# Mutating a nanobody against a Bacillaceae head-tail connector protein

The starting nanobody covered a largely helical surface of a head-tail connector protein from Bacillaceae, where aromatic side chains lay among serines, next to an aspartate in a loop. All structures and changes in binding described here were computed, and none was measured.

Target sequence: MLEDIKTVLRIDGTEDDYWLSSLISSAKTEIQGSTGVIVDESNDFHKNVVSLIVMKYHDTEMAEKLNPIIDRMLVHLQYQVTTTEEGTI

Starting nanobody: QVQLVESGGGLVQAGGSLRLSCAASGSVSRLLVVGWYRQAPGKQREVVATSTSAGTLYYADSVKGRFTISRDNDKNTVDLQMNNLKPEDTADYYCRALVKLSGRGYETYWGQGTQVTVSS

Predicted complex (target, then binder):
């Protein structure tokens, strides 16, 4: 996950790896708090949501463009959990 | 609109202790990720320690067991307790924070730095 995010952000060095890992951890906490979903790093949709949130943290100008997209993806995650449990009726 | 101010640097003998503090002021709603970097003369800047609002901590291997990061969310401060200091800990120390602003949005800020010198 870290290397994928470094590629998206065009970060070449390793001097910020602990900082970026902390941003990733914060993004996972935001996802779990808003949806109840625990991030699965083998799940591409989960990884994409984490990446967009980290981009939002990294670049304030991107935040206005990314917030509607992130919100829609978070709602999708929430409905996935609900429909798996009892919402089939 | 947000300013980070470090304090607590200075000269200390090897084996001694210092406590650095970083205060955020301005349009701060809360601190999400906070951390300390350092840069020694002629060396690349490195992360020393980080803390997330959920309590996740990172420490560089060179400081584990000697340094402790802590935060006070009510005062919007982050501290670095440095124990058993060594000459190789000599550097400029910088606070960095991902801040949720009082309006909307997130921004990352740097402090101006505080010098730590550890004499042998």
């Amino acid at each position: 996950m870290l290397e994928d995010i470094k590629t998206v952000l065009r970060i070449d060095g390793t001097e910020d790896d602990y900082w970026l890992s902390s941003l990733i951890s914060s993004a996972k906490t935001e996802i779990q708090g808003s949806t109840g979903v625990i991030v699965d790093e083998s799940n591409d949709f989960h990884k994409n949501v984490v990446s967009l949130i980290v981009m939002k943290y990294h670049d304030t100008e991107m935040a206005e463009k990314l917030n509607p997209i992130i919100d829609r993806m978070l709602v999708h995650l929430q409905y996935q959990v609900t429909t798996t449990e009892e919402g089939t009726i | 609109q947000v300013q980070l101010v470090e304090s607590g640097g200075g000269l200390v003998q090897a084996g001694g202790s210092l406590r650095l503090s970083c205060a955020a002021s301005g349009s701060v709603s809360r601190l999400l990720v906070v951390g300390w970097y350092r840069q020694a003369p002629g060396k690349q800047r490195e992360v020393v320690a980080t803390s997330t609002s959920a309590g996740t901590l990172y420490y560089a291997d060179s400081v584990k067991g000697r340094f402790t990061i802590s935060r006070d969310n009510d005062k919007n401060t982050v501290d670095l307790q440095m124990n058993n200091l060594k000459p190789e800990d000599t550097a400029d120390y910088y606070c960095r924070a991902l801040v949720k602003l009082s309006g909307r949005g997130y921004e990352t800020y740097w402090g101006q730095g505080t010098q730590v010198t550890v004499s042998s």

Residues are numbered sequentially along each chain, not by an antibody scheme. Target Trp19 was contacted by binder Val33 in CDR1, Tyr37 in the framework, Thr50 in CDR2 and Arg96 in CDR3. Arg96 also formed a salt bridge with target Asp16, while binder Leu32, Leu98 and Tyr106 gathered around target Tyr57. Each step mutated the best design so far, called the incumbent, and was compared with it.

## Step 1: S102Y + G103N

S102Y + G103N was predicted to benefit binding and was carried forward. Neither CDR3 position held a stable target contact before or after, but neighbouring Arg104 gained a salt bridge to target Asp71. The pair may have acted by reshaping the loop, and neither mutation could be credited alone.

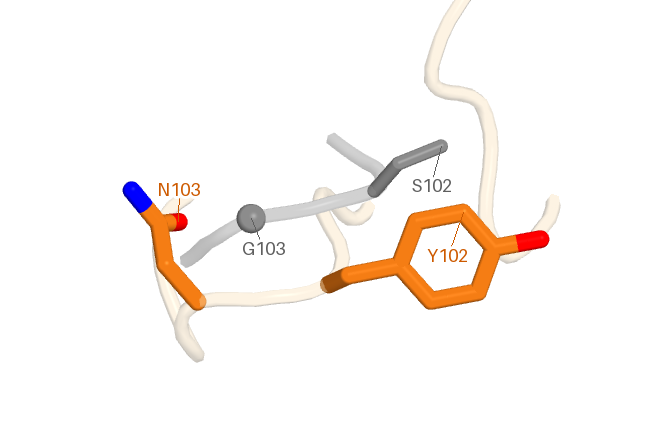
S102Y + G103N, with old side chains gray and new ones orange; target residues, blue in close-ups, are too distant to appear here. Dashes in these pictures mark polar contacts in a single prediction; the description keeps to bonds found in a majority of the models.

## Step 2: L98F

The L98F variant looked like a far worse binder than the incumbent in the prediction and was rejected. Leu98 in CDR3 had rested against target Trp19 and Tyr57. With phenylalanine, the binder could not be placed reliably, suggesting that a rigid ring fitted poorly between these aromatics.

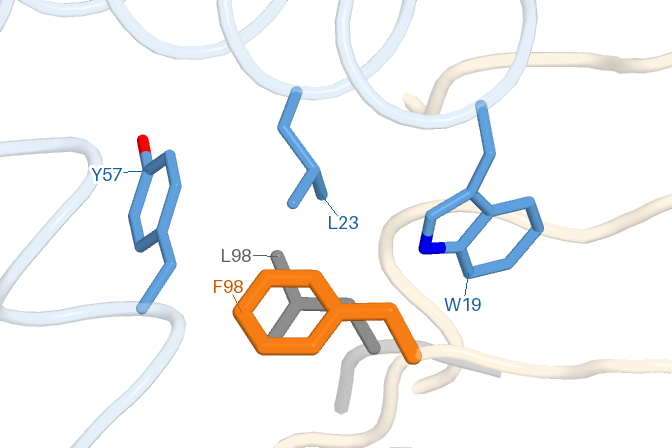
L98F with target Trp19, Leu23 and Tyr57.

## Step 3: L32V + L98I

With L32V + L98I, predicted affinity fell, and the pair was dropped. Shortening Leu32 in CDR1 left it only grazing target Ser26 and Tyr57. Ile98 kept both aromatic contacts and added target Leu23, but binder Arg104 lost its salt bridge and Tyr106 its backbone hydrogen bond to target Thr60.

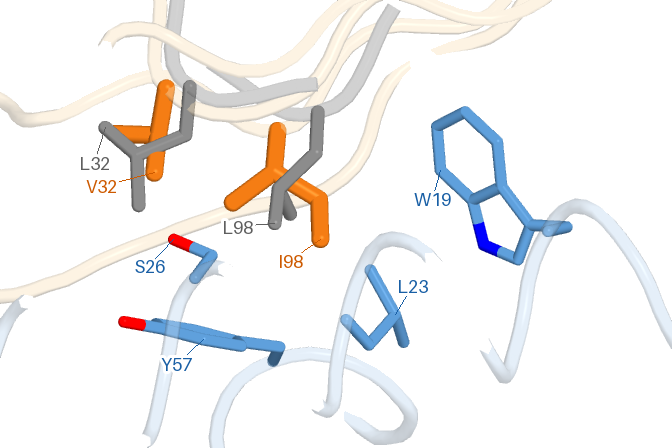
L32V + L98I with target Trp19, Leu23, Ser26 and Tyr57.

## Step 4: Y59E + L98I

Swapped into the incumbent, Y59E + L98I impaired modelled binding and was discarded. Position 59 in CDR2 gave up a marginal contact with target Tyr18, and framework Gln44 left target Glu15. Ile98 again added target Leu23, and the Arg104 salt bridge again disappeared. The recurrence hinted that isoleucine, which branches near the backbone, disturbed CDR3, although it was never tested alone.

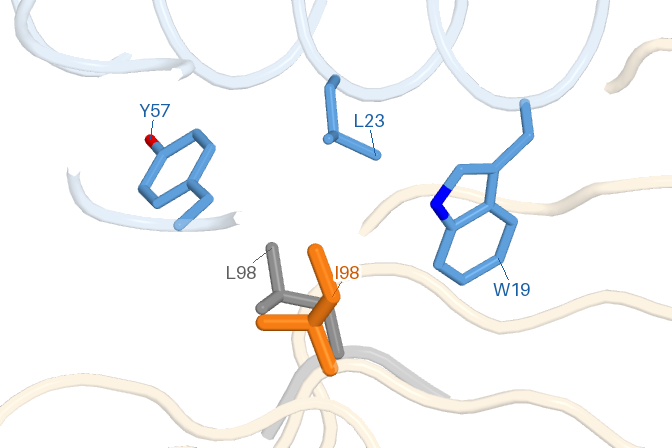
L98I with target Trp19, Leu23 and Tyr57.

## Step 5: L98W + E107L

L98W + E107L was expected to bind much more loosely than the incumbent and was set aside. In CDR3, Leu98 had contacted target Trp19 and Tyr57, while Glu107 had only brushed target Thr60. No dependable pose emerged. Crowding by tryptophan was plausible, given the result with phenylalanine.

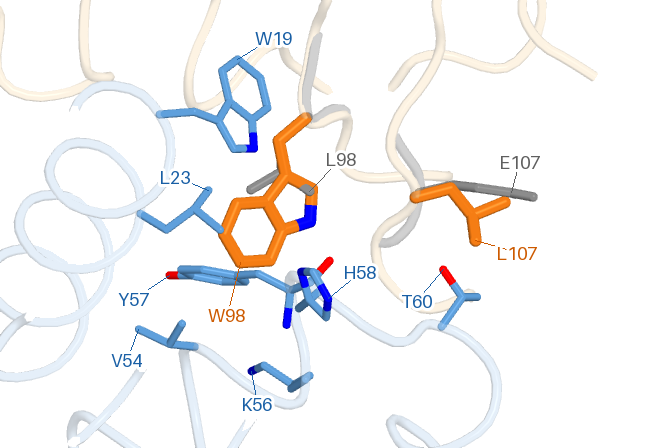
L98W + E107L laid onto the incumbent's pose, near target residues including Trp19, Tyr57 and Thr60.

## Step 6: T56Y + G105R

T56Y + G105R was predicted to improve binding and became part of the incumbent. In CDR2, Thr56 had hydrogen-bonded to target Ser25, whereas the broader tyrosine lay across both Ser22 and Ser25. Binder Tyr58 lost its contacts with target Ser21 and Ser22.

In CDR3, Arg105 skimmed target Thr60 and Ala63 where glycine had made no lasting contact, and Arg104 gained a backbone hydrogen bond to target Asn67. Wider helix coverage, a steadier loop or both could have contributed.

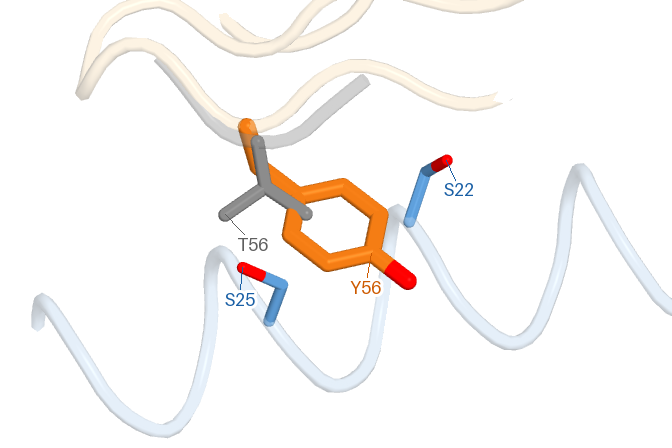
T56Y with target Ser22 and Ser25.

## Step 7: L57T

The L57T variant was modelled as neither a better nor a worse binder and was not retained. Neither side chain at this CDR2 position engaged the target, which probably explained the tolerance. A new contact between binder Leu32 and target Ser26 brought no evident benefit.

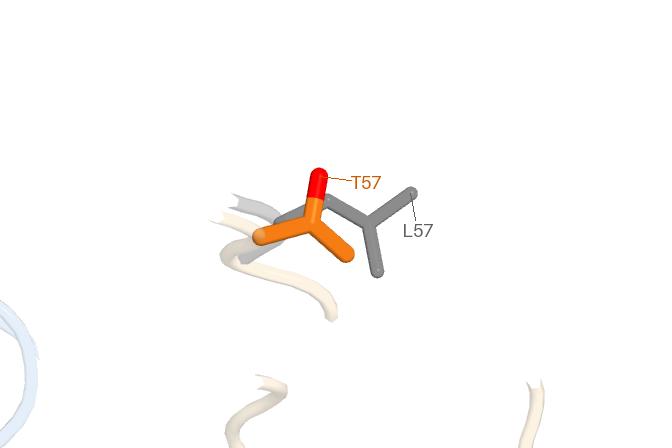
L57T, with no target residue near enough to draw.

## Step 8: R104E + Y106S

On introducing R104E + Y106S, predicted affinity fell sharply, and the incumbent stood. Position 104 in CDR3 lost its links to target Asn67 and Asp71, and glutamate would be expected to repel the aspartate. Ser106 still met target Tyr57 but lacked the tyrosine's contact with Lys56 and backbone hydrogen bond to Thr60. Binder Leu32 and Leu98 also lost aromatic contacts, and new interactions from Glu107 and Thr108 apparently did not compensate.

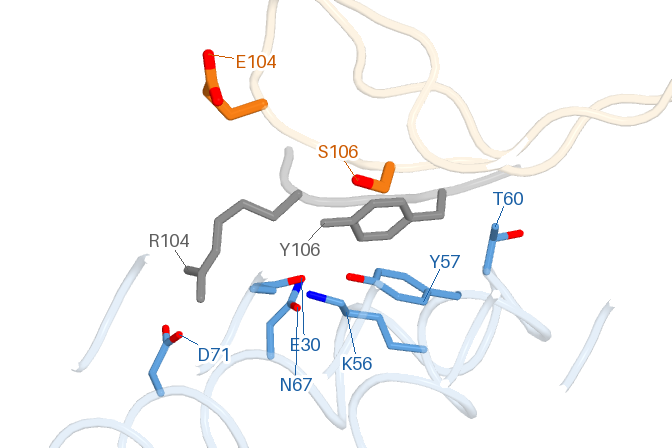
R104E + Y106S with target residues including Lys56, Tyr57, Thr60, Asn67 and Asp71.

## Step 9: T52G + Y58F

T52G + Y58F weakened computed binding and was rejected. In CDR2, glycine reduced the packing of Thr52 against target Ser22 to glancing contacts, while Phe58 stayed on target Tyr18. Binder Ser53 gained hydrogen bonds to target Ser25 and Ser26, but framework Tyr37 lost its hold on target Asp16 and Trp19. Lost packing or added flexibility at position 52 may have outweighed the gains.

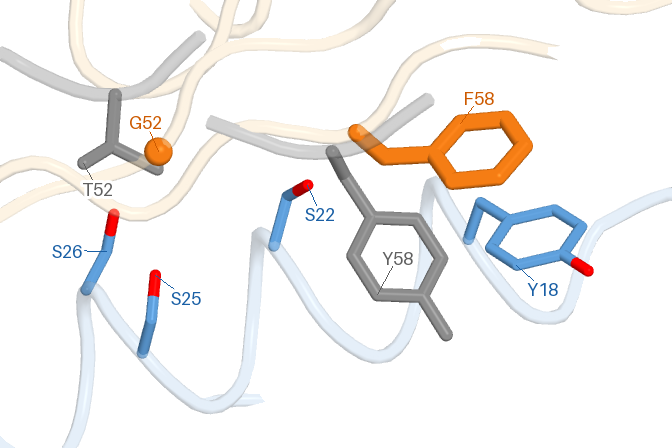
T52G + Y58F with target Tyr18, Ser22, Ser25 and Ser26.

## Step 10: A97L + N103I

The prediction flagged A97L + N103I as probably looser than the incumbent, and it was dropped. Leu97, like alanine, only grazed target Trp19. Ile103 lost the asparagine's faint contact with target Asn67, and binder Arg104 lost its backbone hydrogen bond to that residue, suggesting a shift in CDR3.

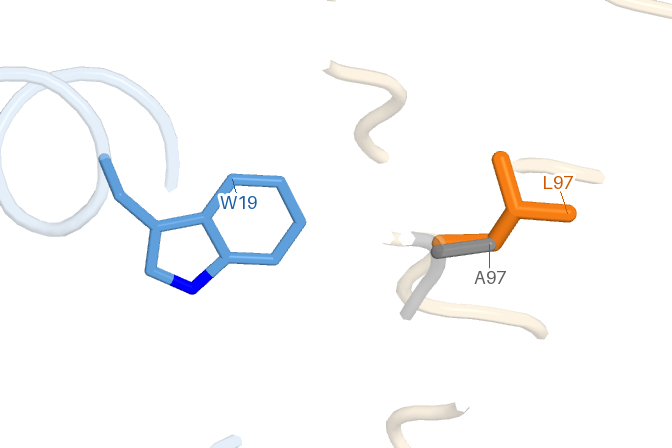
A97L with target Trp19.

## Step 11: E107L

Applied alone, E107L was predicted to be detrimental and was not kept. Leucine sat more closely against target Thr60 than glutamate had. However, binder Leu32 parted from target Tyr57 and Leu98 from target Trp19, and Arg104 lost its hydrogen bond to target Asn67. The local gain in CDR3 seemed to come at the expense of the wider interface.

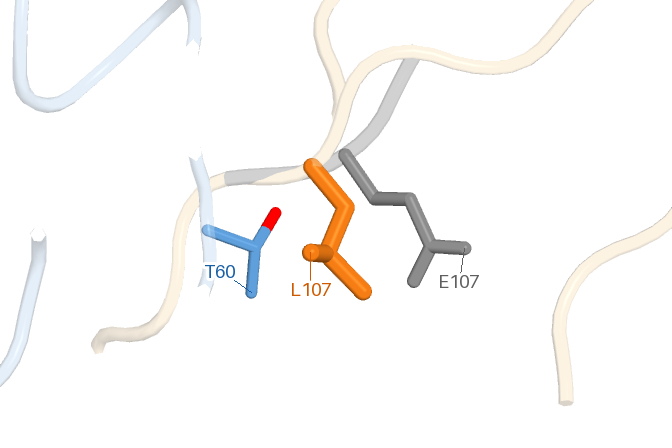
E107L with target Thr60.

## Step 12: R96F + Y106L

The R96F + Y106L variant looked like a much poorer binder in the model and was discarded. In CDR3, Arg96 had engaged target Asp16 and Trp19, and Tyr106 target Lys56, Tyr57 and Thr60. Phenylalanine could not supply the salt bridge, but no trustworthy pose was available to show what either mutation did.

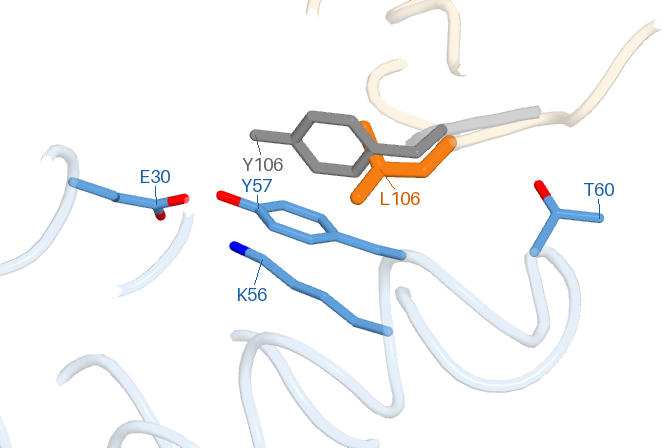
Y106L laid onto the incumbent's pose, with target Glu30, Lys56, Tyr57 and Thr60.

## Step 13: Y58I

With Y58I, predicted affinity rose, and the variant became the incumbent. The smaller CDR2 side chain preserved contact with target Tyr18, which binder Thr50 now also reached. Binder Leu32 gained packing against target Ser26, and Glu107 against target Thr60. Removing the ring may have let the binder settle more favorably, even though framework Tyr37 and Gln44 lost their contacts.

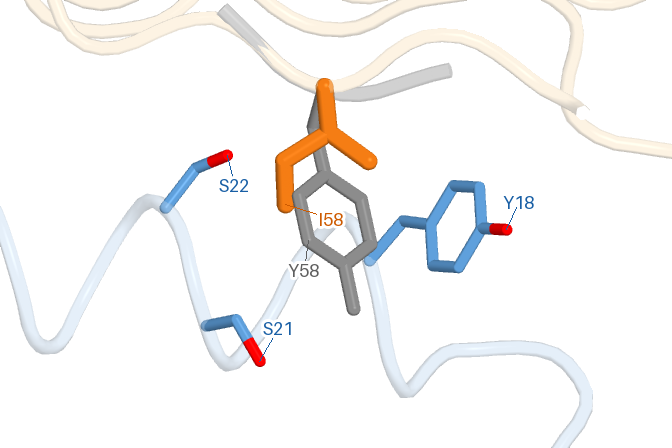
Y58I with target Tyr18, Ser21 and Ser22.

## Step 14: Y106F

Y106F did not appreciably alter modelled binding and was not adopted. Phenylalanine preserved the CDR3 contacts with target Lys56 and Tyr57 and the backbone hydrogen bond to Thr60, so the hydroxyl appeared dispensable. Binder Tyr37 regained its hydrogen bond to target Asp16 without evident benefit.

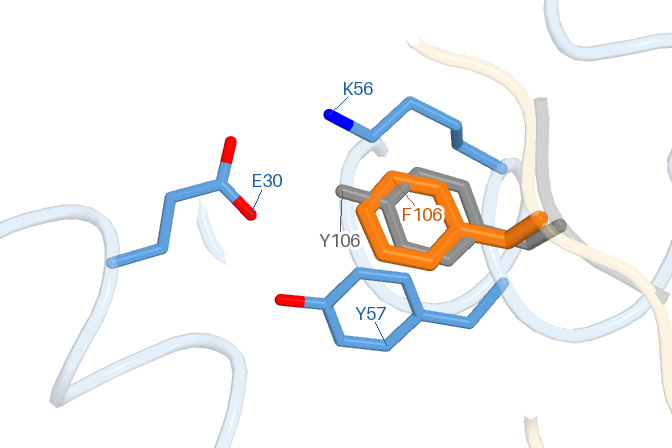
Y106F with target Glu30, Lys56 and Tyr57.

## Step 15: L98W + R105A

L98W + R105A was expected to bind far more loosely and was rejected. No reliable complex was obtained. Binder Arg105 had only brushed target Thr60, whereas Leu98 had lain against target Trp19 and Tyr57, making bulk at position 98 the likelier cause.

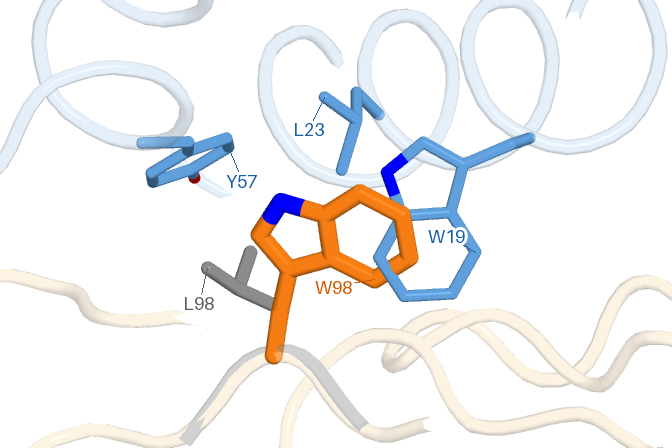
L98W laid onto the incumbent's pose, with target Trp19, Leu23 and Tyr57.

## Step 16: V34L + T50P

V34L + T50P was predicted to be severely detrimental and was dropped. Val34 in CDR1 had scarcely reached target Trp19, but Thr50 in CDR2 had contacted target Tyr18 and Trp19 and hydrogen-bonded to Ser22. Proline lacks the hydroxyl and may have distorted the backbone, although the pose was too uncertain to confirm this.

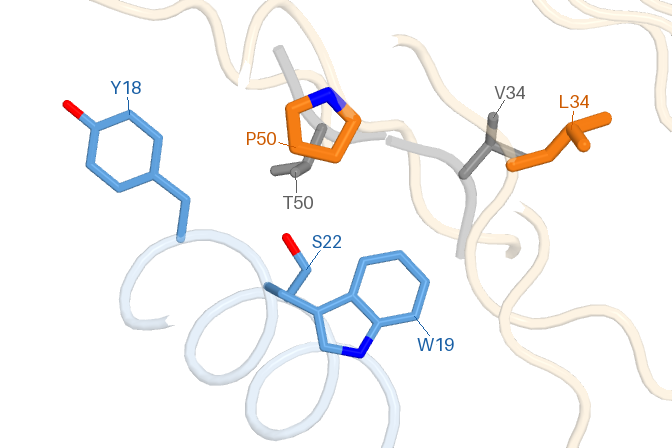
V34L + T50P laid onto the incumbent's pose, with target Tyr18, Trp19 and Ser22.

## Step 17: I58R + E107N

The I58R + E107N variant was modelled as a far worse binder and was set aside. Arg58 still met target Tyr18, and Asn107 target Thr60. However, binder Thr50 lost its packing against target Tyr18 and Trp19, and Leu32 left target Ser26. The long, charged arginine may have unsettled CDR2, but its effect was not isolated.

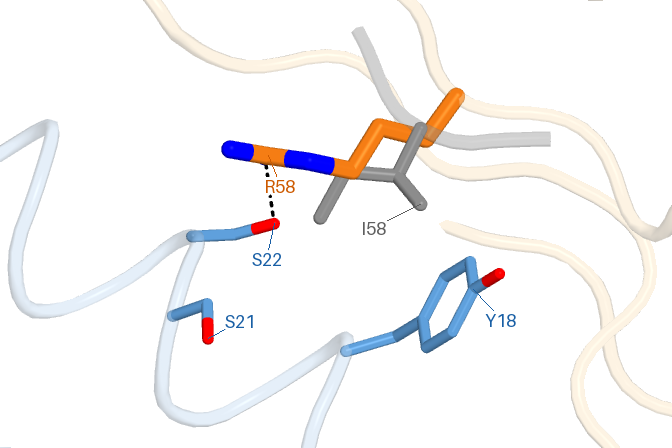
I58R with target Tyr18, Ser21 and Ser22.

## Step 18: I58Q

With I58Q, predicted affinity held, and the incumbent kept isoleucine. Glutamine stayed against target Tyr18 and added hydrogen bonds to its backbone and to target Ser22, while binder Thr50 lost contact with target Trp19. That loss and the cost of desolvating an amide may have offset the new bonds.

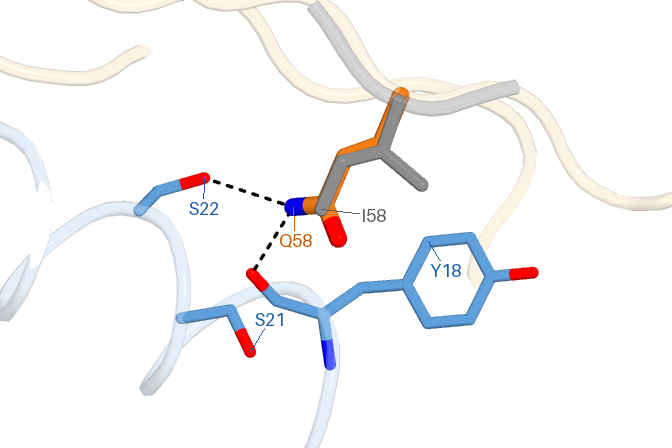
I58Q with target Tyr18, Ser21 and Ser22.

## Step 19: R96L + L98V

Swapped into the incumbent, R96L + L98V greatly impaired computed binding and was rejected. The variant had no convincing pose. Both original CDR3 residues had contacted target Trp19, so shortening them probably thinned that packing, besides removing the charge that paired with target Asp16.

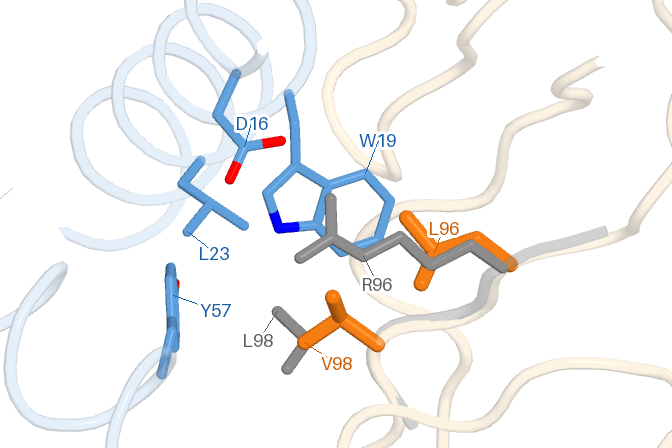
R96L + L98V laid onto the incumbent's pose, with target Asp16, Trp19, Leu23 and Tyr57.

## The final design

The best design carried T56Y + Y58I + S102Y + G103N + G105R. It was predicted to bind far better than the starting nanobody, with a confidently modelled interface.

Final sequence: QVQLVESGGGLVQAGGSLRLSCAASGSVSRLLVVGWYRQAPGKQREVVATSTSAGYLIYADSVKGRFTISRDNDKNTVDLQMNNLKPEDTADYYCRALVKLYNRRYETYWGQGTQVTVSS

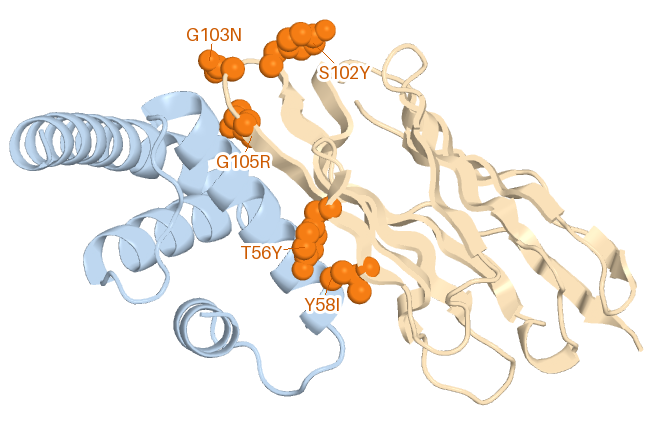
The final complex, with the target pale blue, the binder pale orange and side chains that differ from the start as orange spheres.

## What the target wants from a binder

The predictions favored a close-fitting core around target Trp19 and Tyr57, formed by binder Leu32, Val33, Thr50, Arg96 and Leu98. Arg96 also supplied a positive charge for target Asp16, and Thr50 a hydrogen bond to target Ser22. Further along CDR3, they favored arginine at 104, facing target Asn67 and Asp71, and either tyrosine or phenylalanine at 106. Binder Tyr102, Asn103 and Arg105 arrived in beneficial pairs and may have helped position that loop.

In CDR2, the predictions preferred medium-sized isoleucine or glutamine at 58 against target Tyr18, in a background with Tyr56 lying over the target's serines.

The clearest thing to avoid was an aromatic ring at binder position 98, where every variant lacking leucine fared worse. The predictions also disfavored leucine at 107, and combinations that removed Arg96, reversed the charge at 104, took the ring from 106, or placed proline at 50, glycine at 52 or arginine at 58.